# Fitting a helical minibinder to a Fibrobacteraceae antidote protein

The site on this addiction module antidote protein from Fibrobacteraceae posed a problem of mixed chemistry. Its helices presented a strip of leucines (L19, L28, L29, L41) bordered by acids (E24, D25, E32, D38), with R44 and H48 at one end. A binder had to cover the greasy surface without burying those polar groups unpaired.

Target sequence: MKSMKKRDAEVTDLDVADLLKTEEDVILLLEEALAANDPVLWQRCLEHAARSAGMAKIAKKAGLNRESLYKALKEDAHPRFDTVMRVLKAMGLKLVIAPCVAEKKTRYSAKRGGVKR

Starting binder, 73 residues: MSEKEEILEFVKNSLSKEEAEEFAELFKNIKTNKDVDKVLMFLFKGIYEEDDEDKKEAYRKALIMFLRYFFNQ

Backbone model:
């Protein structure tokens, strides 16, 4: 007994090709940009992620109008930090604090060998 | 020499020949924001799927070089 699901049952609501639709992709983009230690780059990546998620949607969830969000994330803007936090929260994300070097120190061979755990 | 050429040279020296050629085709054919996302998808896929840590790191570096090229210019 088999479900008759084929192409039609495999709903193609994922045919939209925006790469940054998943939370994992947004996290990867923002974390890699942050590791570059380049605040302007990170701000531009945040803008790109917000545009991919839907600027109007993100602005609404952040308590901003869409124009204000665009202006806050432009290359030459200096957004308030509370604005940045509201945008991240609207995208389902939050900031966490970690030591700068602690993660890299665990890469050497203590329990080694490839430093798994 | 251009930032674009630096990125292509890095990828050529760091990834397999097939991967570097695929990246170059995507990168050289950017016309729209959708094309930028195709390059991001290629790089993210390498970061997600590559088991070799050195090659995974090469994908991460290529991503940052690409982001700087695209967003800072």

Every structure and every effect on binding described here came from computational prediction, and none was measured. Each mutant was compared with the parent, meaning the best design up to that point. Swaps always refer to the binder, whose third and fourth helices formed the initial interface.

## The leucine strip and target H48

The first mutant combined L40Y and L67W. Binder L40 only grazed target L19 and H48, whereas L67 lay against target L29, L41 and C45. The pair was predicted to be strongly deleterious, and no reliable complex emerged. Tryptophan may have been too bulky for the leucine's space, although the tyrosine could also have been responsible.

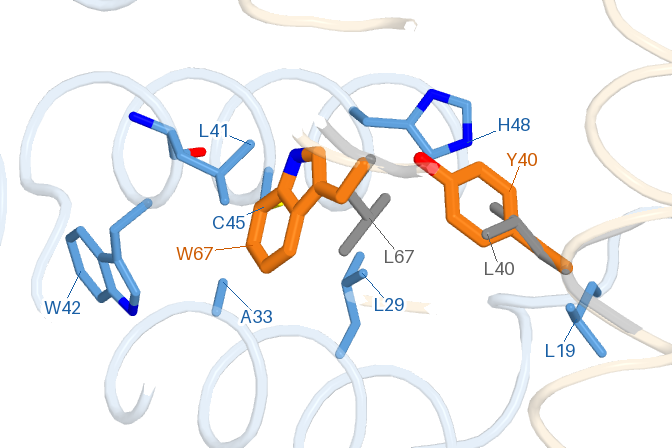
L40Y and L67W overlaid on the parent's pose near target L19, L29, L41, C45 and H48, with old side chains gray, new ones orange and target residues blue. Here and below, any dashes link polar atoms that lie close in one sampled model; the text counts only contacts that most of the models share.

D37W, made alone, replaced an aspartate that hydrogen-bonded to target H48. It scored far below the parent and could not be placed with confidence. Losing the bond may have mattered, as may crowding by the large indole ring.

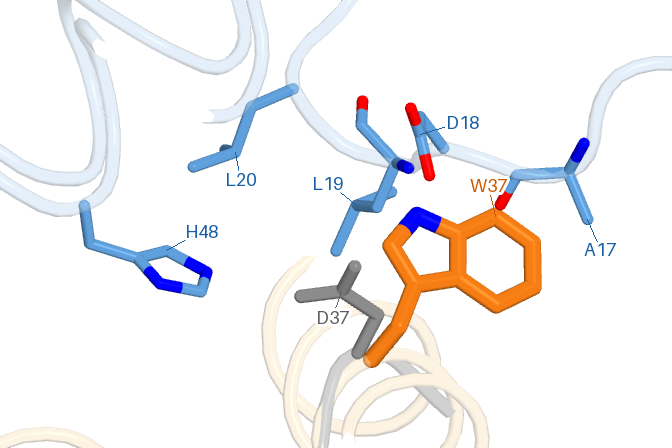
D37W overlaid on the parent's pose, with target D18, L19, L20 and H48.

I64M and L67F changed helix 4, where I64 rested on target E32 and A36, next to L67 on the leucine strip. The predicted effect was severely deleterious, leaving the binding mode uncertain. A second aromatic at 67 suggested limited room there, but the flexible methionine confounded that reading.

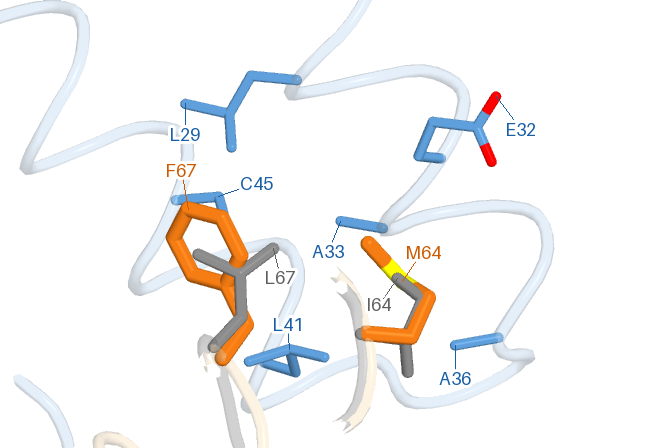
I64M and L67F on the parent's pose, among target L29, E32, A36, L41 and C45.

R60Y came with F71H. Binder R60 formed a salt bridge with target E32, while F71 covered target L41, R44, C45 and H48 and hydrogen-bonded to R44 through backbone. This mutant fell far below the parent, with no dependable pose. Giving up a charge pair and making a buried ring more polar were both plausible costs.

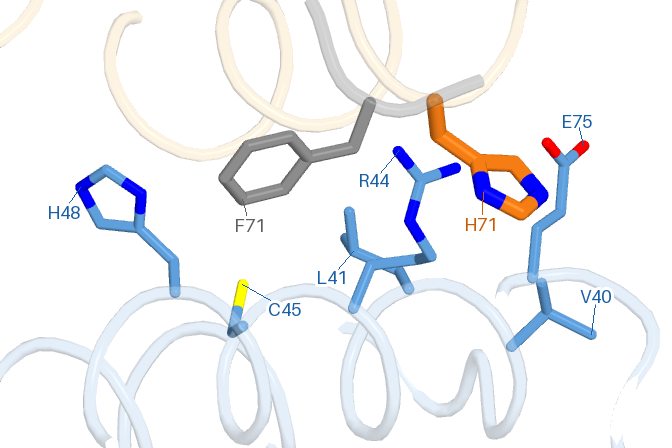
F71H on the parent's pose, beside target L41, R44, C45 and H48.

F44L and L67F exchanged ring and leucine between the two helices. Binder F44 had spanned target L20, D25, L28 and L29, sharing L29 with L67. The exchange was predicted to be highly deleterious and gave no convincing complex. Overall composition was unchanged, so side-chain shape at each position probably mattered.

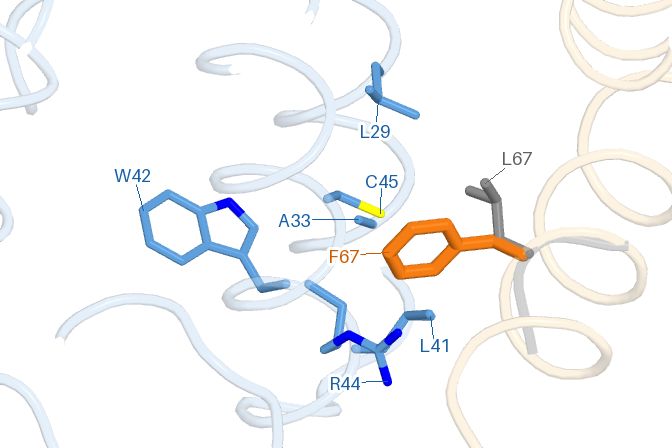
L67F on the parent's pose, facing target L29, L41 and C45.

F44E and L67R put charges at those same two leucine-facing positions. The mutant scored well below the parent and lacked a credible pose. Burying charges against leucines is expensive, and the glutamate would probably also have been repelled by target D25.

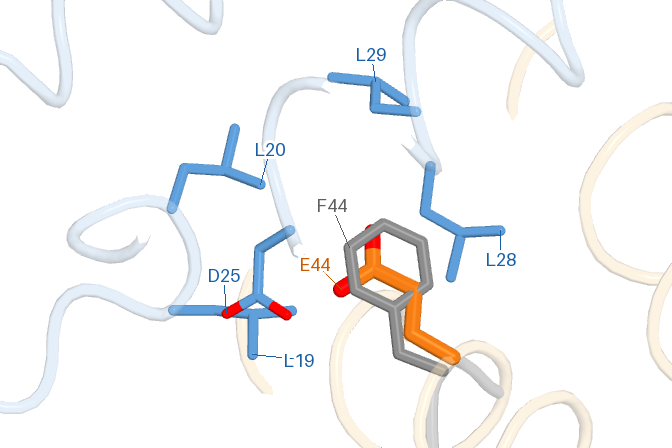
F44E on the parent's pose, near target L20, D25, L28 and L29.

I47S shortened an isoleucine whose only partner was target L28. This single swap was predicted to be strongly deleterious, and the binder no longer docked reliably. Serine presumably left L28 poorly covered, though the isoleucine may also have supported the binder's own fold.

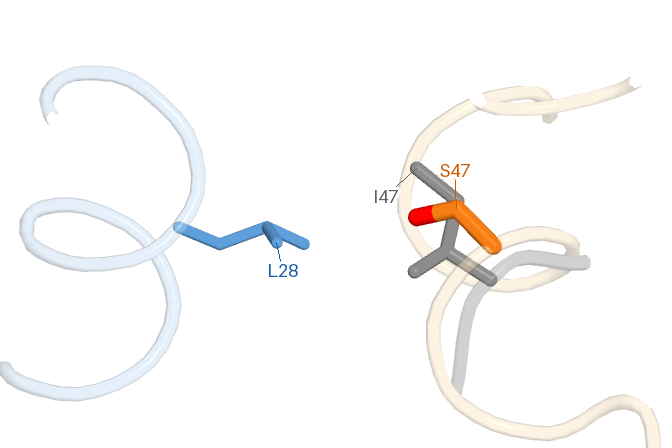
I47S on the parent's pose, opposite target L28.

D37E and F71T altered two binder residues that met target H48, the aspartate by a hydrogen bond and the ring by packing. Together they scored far below the parent, without a trustworthy pose. Threonine could hardly have covered the same area as phenylalanine, and the longer acid may have fitted badly too.

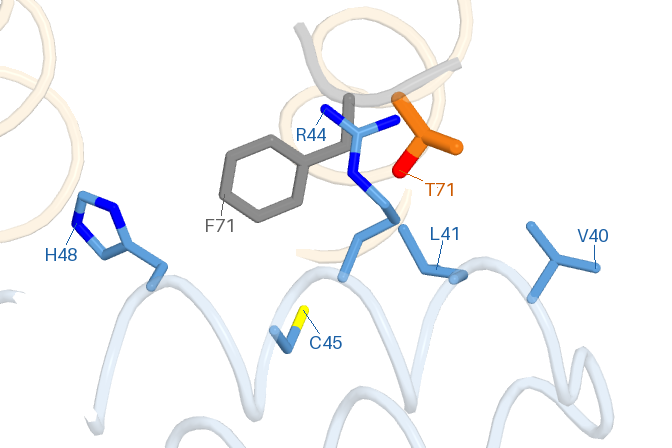
F71T on the parent's pose, with target L41, R44, C45 and H48.

## The acidic rim and target L19

Y48R was paired with K61E. Binder Y48 lay on target L28 and hydrogen-bonded to D25 and to the backbone of E24 and D25; K61 had no stable partner. The pair was predicted to be strongly beneficial and became the parent.

R48 kept the L28 packing and the bond to the E24 backbone, and formed a salt bridge with D25. E61 made no steady contact. The pose shifted, and binder R68 lost its hydrogen bond to the backbone of target A36. Arginine likely suited this spot by laying its aliphatic stem on leucine and its charge beside an acid, but K61E may have shared the credit.

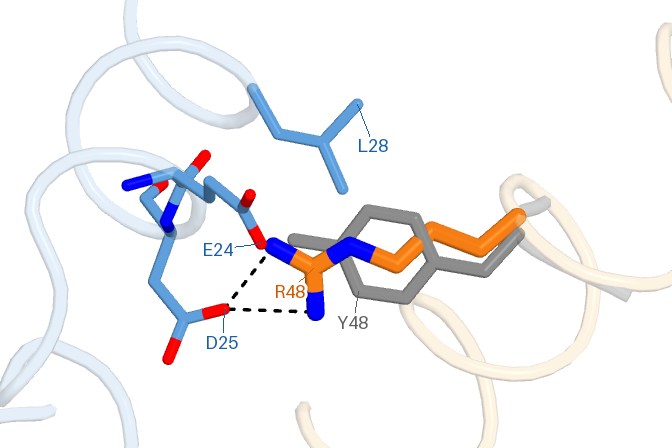
Y48R with the old binder overlaid on the new pose, at target E24, D25 and L28.

D37A and N72D followed. In the shifted parent, binder D37 sat against target L19, and loop residue N72 had no lasting contact. The mutant scored above the parent, and both swaps were carried forward. The pose moved again, with A37 still on L19 and D72 still unengaged. Removing a charge from beside a leucine was a plausible explanation, though the two swaps were not separated.

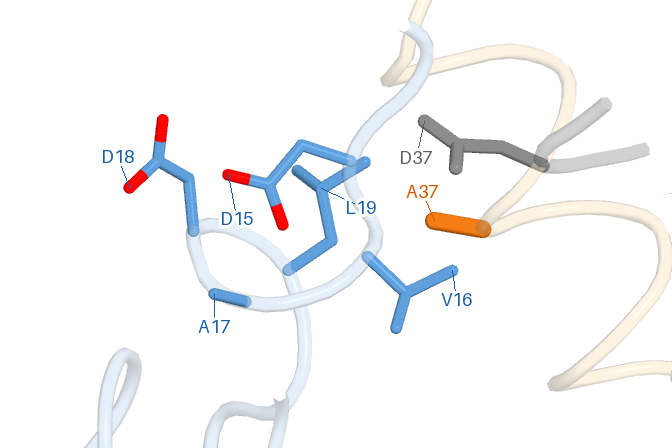
D37A beside target D15, D18 and L19.

N33M and A37D changed an asparagine lying on target L14 and D15 and returned the acid to the position touching L19. The combination was predicted to be deleterious. In an altered pose, M33 had no steady partner, while D37 stayed on L19. Either the lost packing or the restored charge could have accounted for the decline.

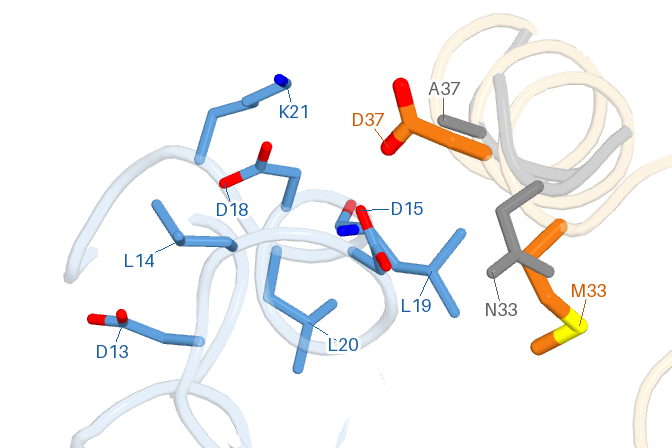
N33M and A37D, with target L14, D15, D18 and L19.

## The aromatic contacts and their neighbors

E57D shortened an acid with no consistent target contact, and F71Y added a hydroxyl to the ring on target L41, R44, C45 and H48. This mutant scored below the parent. Y71 retained those partners and gained a hydrogen bond to H48 and a backbone-mediated one to R44; D57 remained uninvolved. The contacts did not explain the drop, a reminder that extra hydrogen bonds need not improve predicted binding.

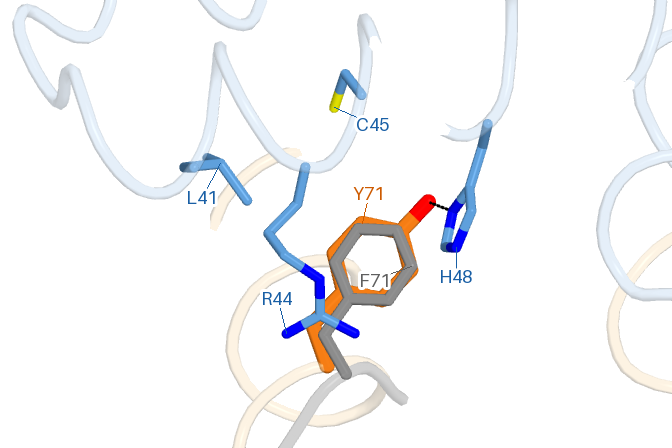
F71Y against target L41, R44, C45 and H48.

F44L and I64V trimmed two hydrophobic residues, F44 on target L20, D25, L28 and L29, and I64, by now on target A36 and L41. The predicted effect was strongly deleterious. L44 reached only L28 and V64 only A36; the pose shifted, and binder R48 lost its bond to the target E24 backbone. The smaller side chains apparently could not cover the strip, and the looser fit may have disturbed the neighboring polar contact.

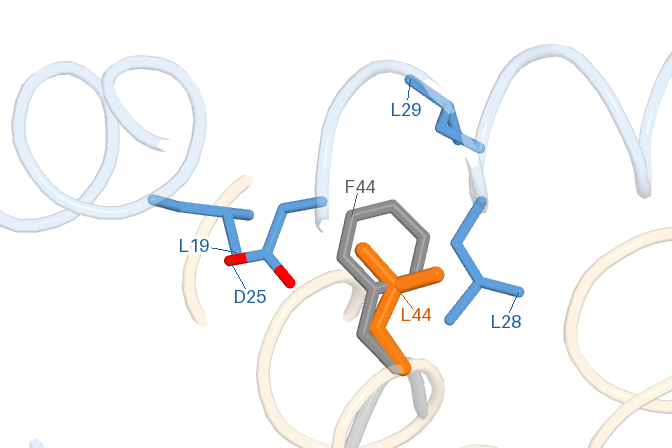
F44L with the old binder overlaid on the new pose, near target L19, D25, L28 and L29.

K34Y accompanied R48G. Binder K34 just brushed target L19, whereas R48 engaged target E24, D25 and L28. The mutant scored far below the parent, and its placement was unreliable. Glycine removed the whole arginine side chain and may have weakened helix 3, although an effect of the tyrosine could not be excluded.

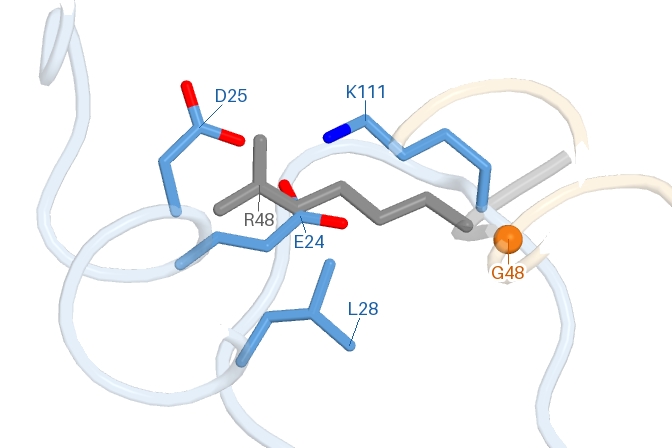
R48G opposite target E24, D25 and L28.

## The interface edges and target E32

N33R and Q73D changed the asparagine on target L14 and D15 and the binder's terminal glutamine, which had no regular partner. They were predicted to be deleterious. R33 instead touched target D13, and D73 formed a salt bridge with target R7 while lying close to target E10. Repulsion from E10 may have offset the new bridge, or the asparagine's original packing may have been missed.

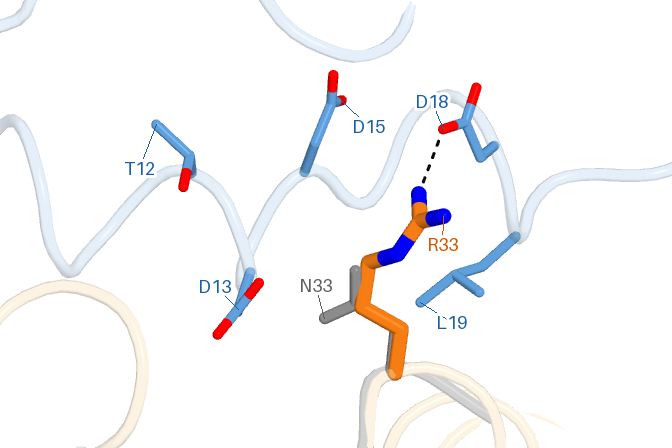
N33R with the old binder overlaid on the new pose, near target D13, D15 and L19.

L40F and Q73F introduced rings at a leucine that now skimmed target V16 and at the free terminus. The result scored below the parent. F40 packed against target L19, F73 settled on target V40, L41 and R44, and the pose changed. The added contacts offered no direct explanation, though accommodating them may have compromised the fit elsewhere.

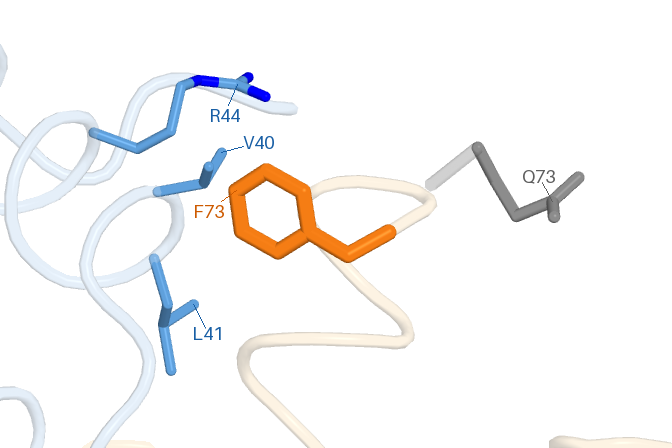
Q73F with the old binder overlaid on the new pose, beside target V40, L41 and R44.

R60H and R68L replaced both salt-bridging arginines of helix 4: R60 paired with target E32, and R68 paired with target D38 while resting on L41. The prediction was severely deleterious, with no well-defined complex. Histidine is shorter and mostly neutral, and leucine has no charge, so both target acids probably lost their partners.

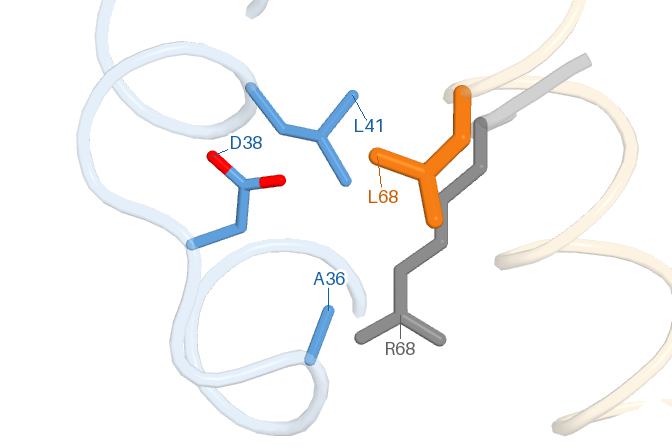
R68L near target A36, D38 and L41.

R60L and F70G replaced the arginine on target E32 and a phenylalanine with only a glancing contact to target V11. This mutant also landed far below the parent and gave no reliable pose. All three replacements at 60 were consistent with a need for the salt bridge, but none was tested alone, and here glycine could have destabilized helix 4.

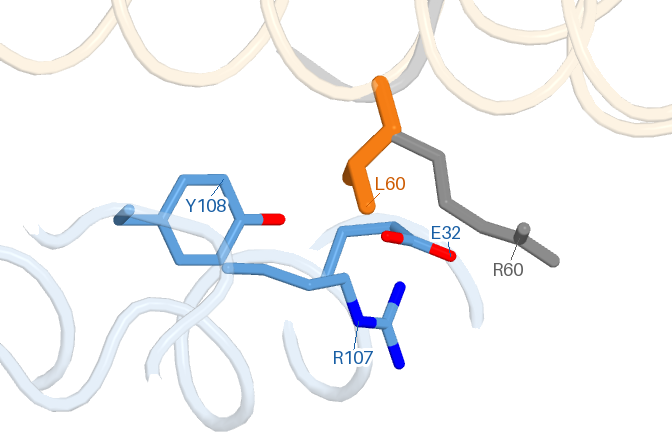
R60L on the parent's pose, with target E32, R107 and Y108.

## The contact with target L19

A37S added a hydroxyl to the alanine resting on target L19. It was predicted to be beneficial and became the parent. S37 still lay on L19, in a shifted pose, with no new hydrogen bond to the target to explain the gain. A small, uncharged but polar residue may have suited a leucine flanked by target D18 and K21.

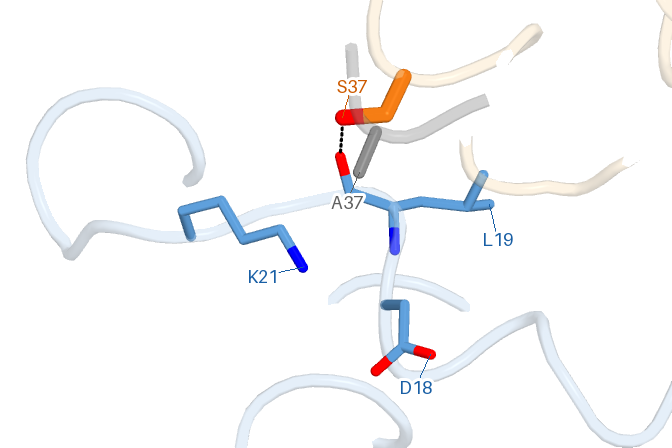
A37S beside target D18, L19 and K21.

## What this target wants

The best design carried D37S, Y48R, K61E and N72D. It scored far above the starting binder, and its interface was predicted with confidence.

Final binder: MSEKEEILEFVKNSLSKEEAEEFAELFKNIKTNKDVSKVLMFLFKGIREEDDEDKKEAYREALIMFLRYFFDQ

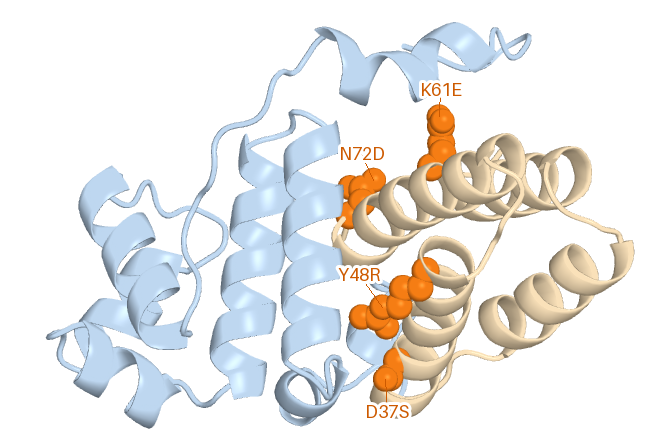
The final complex, with the target pale blue, the binder pale orange and side chains that differ from the start as orange spheres.

The predictions favored a closely fitted hydrophobic center. Binder F44 covered target L20, L28 and L29, with I47 on L28, L67 on L29, I64 on A36 and L41, and F71 on L41, R44, C45 and H48. Around this center they favored arginines facing the target's acids: R48 with D25, R60 with E32 and R68 with D38. Position 37, against target L19, did best with a small uncharged residue, serine ahead of alanine, and N33 outperformed the longer residues tried. Only positions 37 and 47 were tested by single swaps, so the other preferences remain inferences.

The models argued against shrinking the central side chains or charging them, putting an aromatic at 67, placing bulk or an acid at 37, and removing the rim arginines. Extra contacts at the edges brought no predicted gain in the pairs tried. What the predictions favored was nonpolar side chains of the proper size on the leucine strip, with long positive ones along its acidic border.